The target is Prp from Lachnobacterium bovis, a ribosomal processing cysteine protease; the sequence used here may represent one domain of the protein. The binding site is a largely helical surface that combines nonpolar patches with polar and charged side chains. The starting design is a minibinder of 83 residues that meets this surface with three helices. All complexes described here are computer models, and every binding outcome is a prediction drawn from them, not a measurement.

Target sequence: MITTKFYKDKKSRLVGFTFDGHAEFADPGEDVVCAAVSTVVYATENAIDKLTKVRYSCGFKDGYVDLRVDTKCLRGRHDVQLLLRMLELSIIDIKNKYGEDYITISYEEV

Starting binder sequence: SEKEELERMAEELAEFIKELIRELIKKLLKRRKDDDDDDDDKDEEIVRKFVKKLIEKIEEILREAAKTGSLKEFRKRLKERFS

This is the structural model for those sequences.
């Protein structure tokens, strides 16, 4: 089971996410789906880091990612919202096309 | 070798994605300069088109990588390209 959670602030702006890709896979279908989600997760963190000035934290451990954006930075905030929306839509599309039984998506207000 | 081929595929995918994201950001910055559009709907449409291209390429490369070797090994190499 691949578990994703998005964090939203009180104005429904995306401010972070967690991804748990599980270190071991039960079958080839889940392996492909996890690879696809991991790709967009890595790309999103890289883009926030290389293409925006927004401060963020990101922890990586054994197939687990926890990324949080500093919401007090006005410069670059729009670009980060764009990138987090890209990630969200990508995971939704992967879930709908390939991973209906492999991916959970949840939301939490912070 | 399988290792060299997986490395090449990881580089190809990572570079494609990095360039596609740069193009997305440039397009949306240009759009924000237009004063006539109010724009959550246009931004959303642009992002959805981008996501479609992104997922199609990911699917293409992952299918090839799965035929070539281990997707676990491919993921390791891909992560390195984004580090």
């Amino acid at each position: 089971m691949i578990t994703t959670k998005f964090y939203k602030d009180k104005k429904s702006r995306l401010v972070g996410f967690t991804f748990d890709g599980h270190a071991e896979f039960a079958d080839p279908g889940e392996d492909v789906v996890c690879a696809a989600v991991s790709t967009v997760v890595y790309a999103t963190e890289n883009a926030i880091d290389k293409l925006t000035k927004v401060r963020y934290s990101c922890g990586f451990k054994d197939g687990y990612v926890d990324l949080r954006v500093d919401t007090k930075c006005l410069r670059g905030r729009h670009d980060v919202q764009l990138l987090l929306r890209m990630l969200e839509l990508s995971i939704i599309d992967i879930k709908n096309k390939y991973g209906e039984d492999y991916i959970t998506i949840s939301y939490e207000e912070v | 070798s399988e290792k060299e081929e997986l490395e090449r595929m990881a580089e190809e995918l990572a570079e494609f994605i990095k360039e596609l994201i740069r193009e997305l950001i440039k397009k949306l910055l240009k759009r924000r300069k237009d004063d006539d559009d109010d724009d959550d709907d246009k931004d959303e449409e642009i992002v959805r088109k981008f996501v479609k291209k992104l997922i199609e390429k990911i699917e293409e490369i992952l299918r090839e990588a799965a035929k070539t070797g281990s997707l676990k090994e491919f993921r390791k190499r891909l992560k390195e390209r984004f580090s």

The site runs along target residues D31 to L51 and H78 to Y98. Mutations are always in the binder, and each variant is compared with the parent sequence, the best design up to that point.

L62F comes out far behind in the prediction. In the parent, L62 on helix 2 rests against the target's A35 and A36, whereas the variant cannot be placed on the target with confidence. Alanines let a neighboring helix approach closely, so there may be too little room for a rigid aromatic ring.

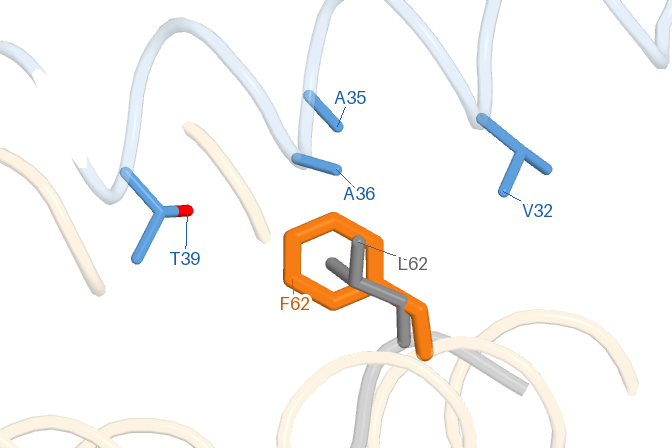
L62F near target residues V32, A35, A36 and T39, with the old side chain in gray, the new one in orange and the target's residues in blue. Dashes in these pictures mark polar contacts in a single prediction; the text follows the consensus of the predictions, so the two can differ.

I55Y is computed to be strongly unfavorable. The isoleucine, on helix 2, lies against the target's S90 and I94; tyrosine leaves S90 and reaches along I94 to K97 and Y98. The salt bridge from binder E59 to K97 disappears, and binder L54 shifts from the target's V40 to M86. The larger ring appears to disturb the fit of its neighbors.

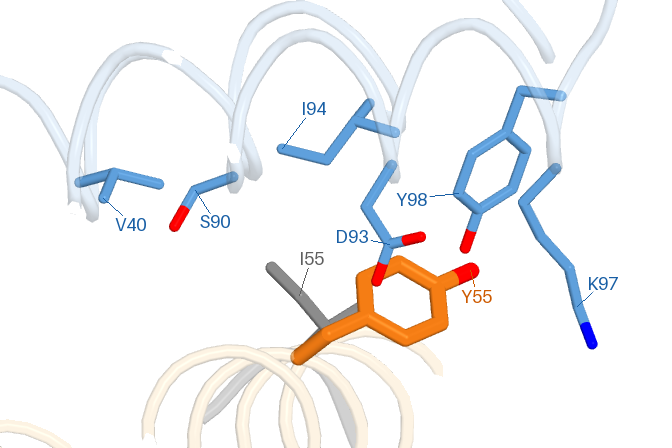
I55Y with target residues S90, I94, K97 and Y98.

With I17Y, the design falls behind in the prediction. I17, on helix 1, only grazes the target's T39 and A43, and tyrosine makes fuller contact with A43. However, binder I21 loses the target's A47 while gaining L51 and L83, and binder R75 loses its hydrogen bond to the target's S38. The added bulk may cost more in rearrangement than it returns in contact.

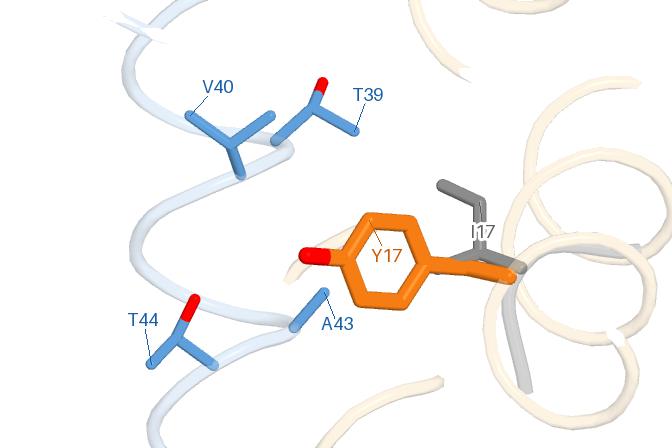
I17Y beside target residues T39, V40 and A43.

L54N is also computed to be unfavorable. The leucine on helix 2 touches the target's V40, while the shorter asparagine merely brushes M86, and the R75 hydrogen bond to S38 is again lost. A polar amide is probably a poor match for these nonpolar surroundings, which offer little to replace its hydrogen bonds with water.

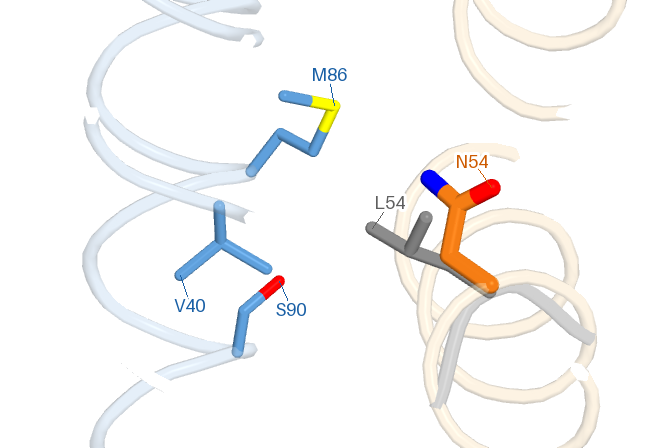
L54N among target residues V40, M86 and S90.

R75Y puts the design far behind in the prediction. On helix 3, R75 leans against the target's A35 and hydrogen-bonds to S38. With tyrosine, the model finds no reliable binding arrangement, so there are no new contacts from which to read a cause.

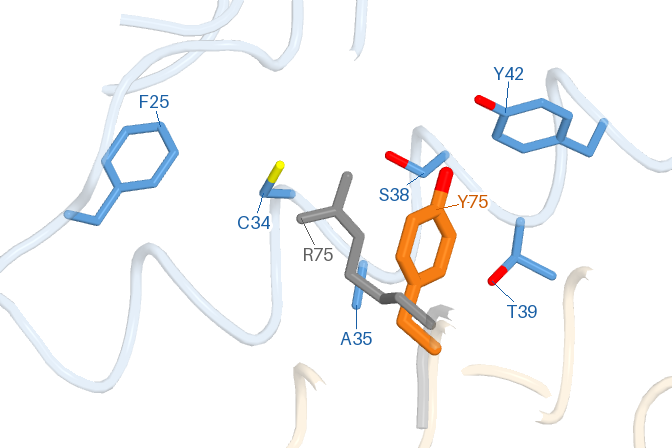
R75Y with target residues A35, S38 and Y42.

The computed effect of L78H is strongly unfavorable. L78, on helix 3, sits against the target's T39, and the histidine variant has no well-defined placement. Leucine can cover the methyl group of a threonine without needing a hydrogen-bond partner; a polar ring may suit that setting, or the binder's own helical packing, less well.

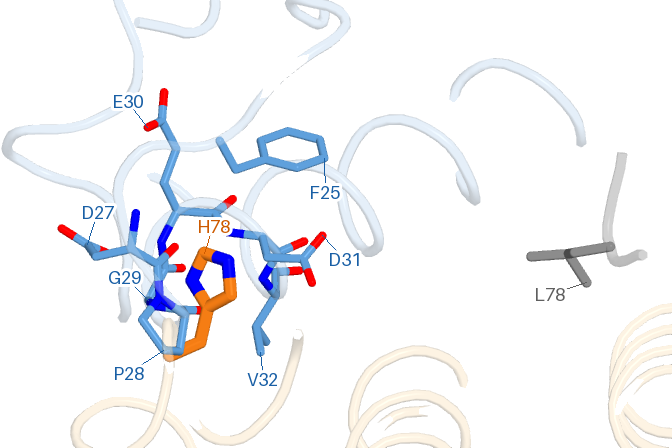
L78H, overlaid on the parent's pose, with target residues F25 and D27 to V32.

F82V comes out behind in the prediction by a wide margin. F82, near the end of helix 3, spreads across the target's Y42, A43 and N46, with a backbone hydrogen bond to N46. Valine keeps Y42 and A43 but loses N46 entirely. New contacts from binder D43 and V47 to the target's H78 and L82 region do not compensate, which suggests that valine is too short for this patch.

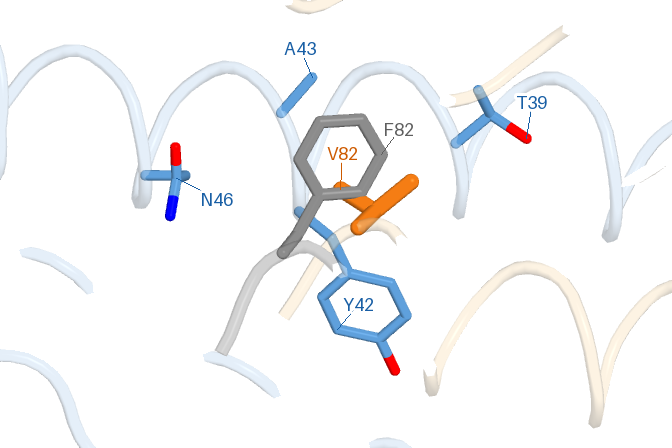
F82V facing target residues Y42, A43 and N46.

F82M is computed to be unfavorable, though less severely. Methionine retains Y42, A43 and N46, including the backbone hydrogen bond, and binder I17 and I21 gain contact with the target's A43 and L51, respectively. The contacts alone do not explain the deficit. A flexible chain may cover the patch less effectively than a flat, rigid ring.

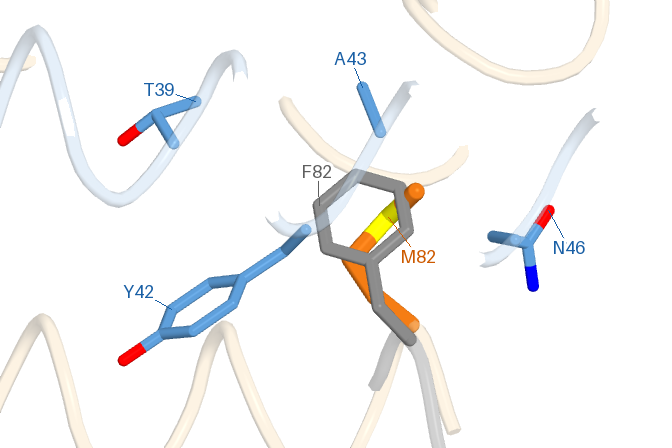
F82M alongside target residues Y42, A43 and N46.

E59H comes out ahead in the prediction. The glutamate on helix 2 forms a salt bridge with the target's K97 and both touches and hydrogen-bonds to Y98. Histidine keeps only the packing against Y98. Elsewhere, binder I55 gains the target's D93 and binder K79 gains F60, while L54 loses V40. A ring may suit the tyrosine surface, and exposed salt bridges often contribute little, although neither explanation is established here. E59H is carried forward in the parent sequence.

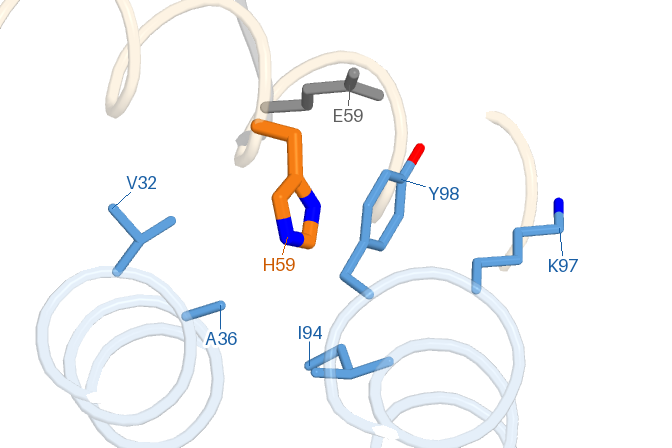
E59H near target residues I94, K97 and Y98.

I55V comes out about level in the prediction and is not retained. Valine touches the target's S90, D93 and I94 just as isoleucine does. Taken with the tyrosine result, this suggests that a compact, branched side chain is sufficient here, and that the position tolerates slight trimming better than a large ring.

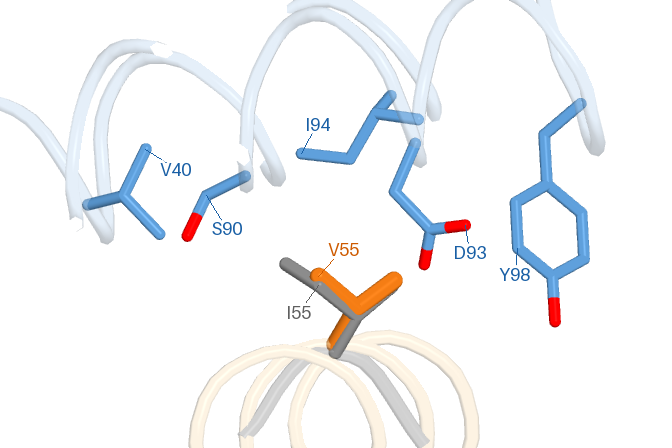
I55V against target residues S90, D93 and I94.

R48E is computed to be roughly neutral, leaving the parent unchanged. R48, on helix 2, lies close to the like-charged R85 of the target and rests on L89. Glutamate removes that pairing, but forms no salt bridge and hardly reaches L89. Relief of repulsion and loss of packing may cancel, or both may be minor.

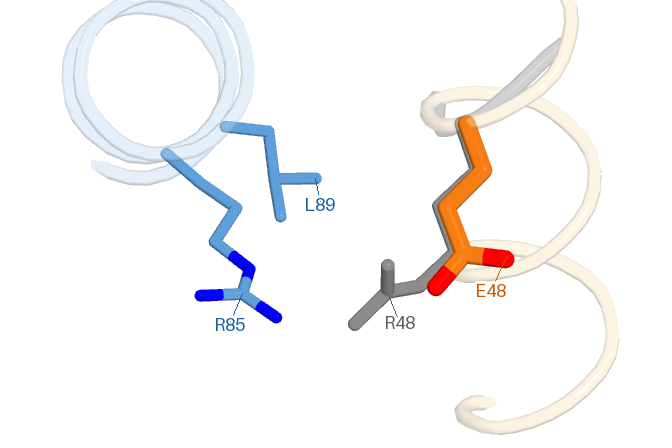
R48E with target residues R85 and L89.

For R32F, the prediction is strongly unfavorable. In the current parent, R32 at the end of helix 1 lies against the target's H78 and forms a salt bridge with D79. Phenylalanine makes no lasting contact with the target, and binder K79 loses F60. This edge of the site seems to reward a long, positively charged side chain.

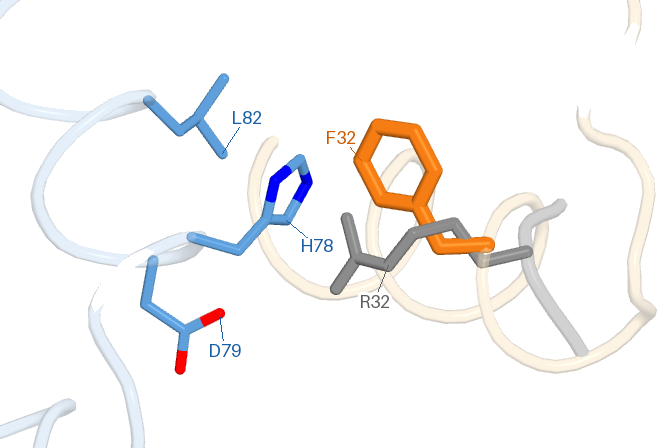
R32F near target residues H78, D79 and L82.

F82Y comes out behind in the prediction. Tyrosine still covers the target's Y42, A43 and N46, but the backbone hydrogen bond to N46 is gone. Binder L13, H59 and R75 gain contacts, while I55 loses D93 and K79 loses F60. The extra hydroxyl may shift the ring's seating, and phenylalanine remains the preferred residue among those tried here.

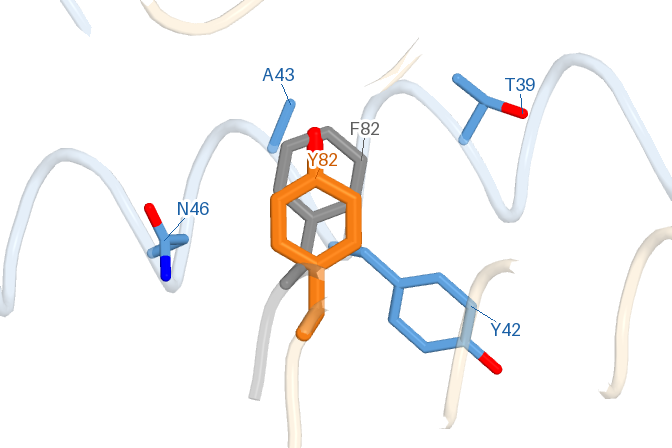
F82Y beside target residues Y42, A43 and N46.

H59Q is computed to be strongly unfavorable. Glutamine preserves histidine's contact with the target's Y98 and adds a hydrogen bond to it, so the contacts do not account for the loss. Since glutamate also makes this bond and also trails histidine, the ring may matter more than the hydrogen bond.

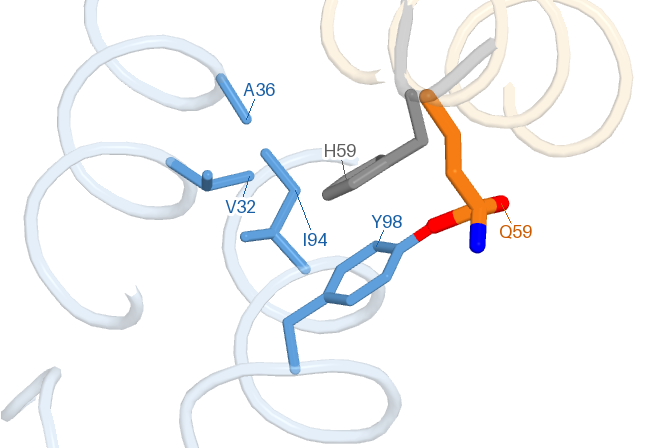
H59Q with target residues I94 and Y98.

L29R is computed to be favorable. L29, on helix 1, has no persistent contact with the target. Arginine reaches across to hydrogen-bond with the backbone of L51 and form a salt bridge with D79, the target residue already engaged by binder R32. Binder H59 also gains K97, and R75 gains C34. The benefit plausibly comes from giving an unused position the length and charge to reach polar partners. L29R joins E59H in the parent sequence.

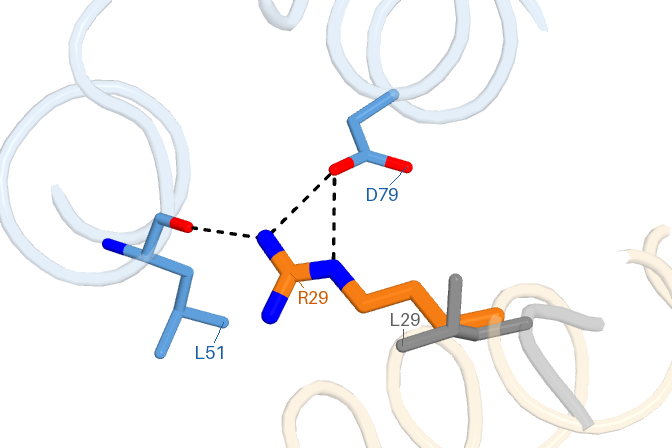
L29R with target residues L51 and D79.

K79G leaves the prediction about where it was and is not kept. The lysine on helix 3 lies along the target's Y42 and F60, whereas glycine scarcely meets Y42. Nearby, binder L62 gains V32, L71 trades D31 for E30, and K72 forms a backbone-to-backbone hydrogen bond with the target's G29. These adjustments may offset the loss, or the lysine contacts may contribute little.

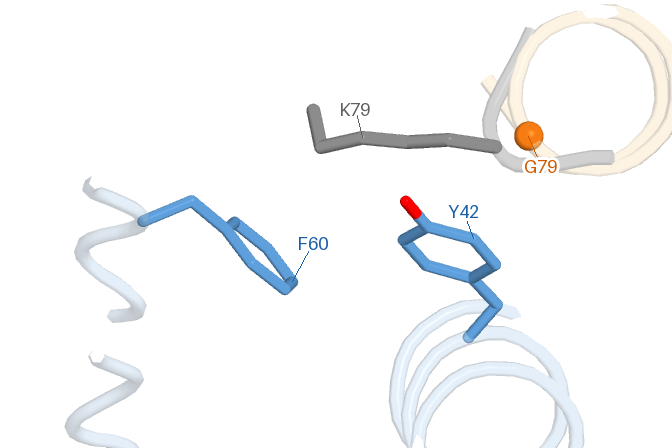
K79G near target residues Y42 and F60.

R75Y, now made in the E59H/L29R parent, is computed to be about neutral and is not adopted. Here R75 touches the target's C34 and A35, with no hydrogen bond to S38, and tyrosine moves over to S38 and Y42. Binder L24 and L62 gain contacts, L71 loses D31, and R63 approaches the like-charged K97. The same mutation was strongly unfavorable in the starting design. Arginine may have less to lose now, or the rest of the interface may better hold the binder in place; either way, the predicted effect depends on the background.

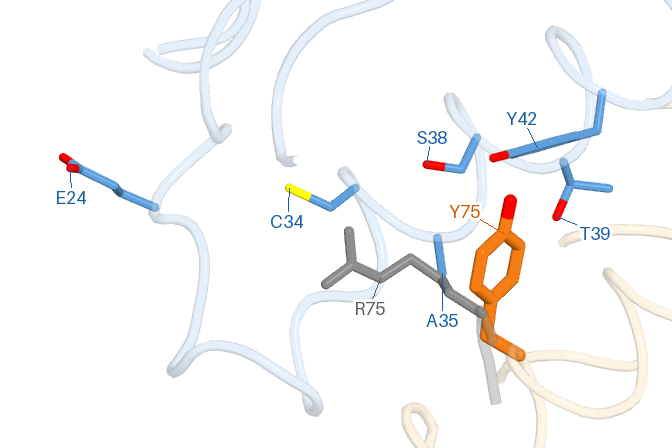
R75Y with target residues C34, A35, S38 and Y42.

The best design overall is therefore E59H/L29R, which comes out ahead of the starting design in the prediction and has a confidently modeled interface. In its final model, H59 touches the target's K97 and Y98 and also hydrogen-bonds to Y98.

Final binder sequence: SEKEELERMAEELAEFIKELIRELIKKLRKRRKDDDDDDDDKDEEIVRKFVKKLIEKIHEILREAAKTGSLKEFRKRLKERFS

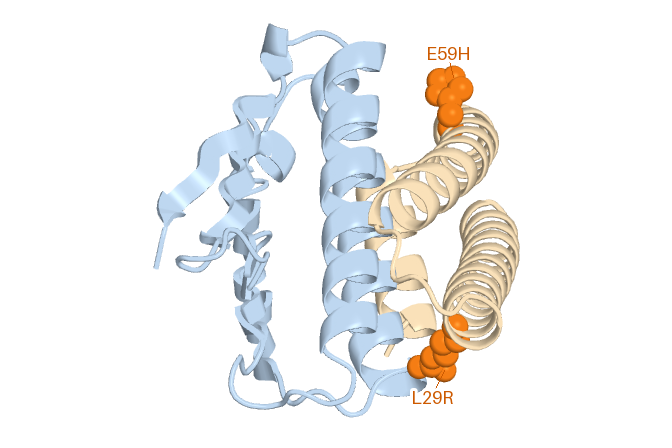
The final complex, with the target in pale blue, the binder in pale orange and the side chains that differ from the start as orange spheres.

For this target, the predictions favor a closely fitted, mostly aliphatic center. Binder L62 suits the target's A35 and A36, L78 suits T39, L54 suits the surface around V40 and M86, and isoleucine or valine at 55 suits S90 and I94. Binder I21, I25, V47, V51 and I58 complete this modeled surface, although their individual importance is untested. Position 82 is best served by phenylalanine across the target's Y42, A43 and N46.

At the edges, the predictions favor arginines at binder positions 29 and 32, directed toward the target's D79, and histidine at 59 against Y98. Positions 48 and 79 tolerate the substitutions tried, while tolerance at 75 depends on the surrounding design. The changes to avoid, on this computed evidence, are bulky aromatic rings at 17, 55 and 62, polar replacements at 54 and 78, and giving up the arginine at 32, the histidine at 59 or the phenylalanine at 82.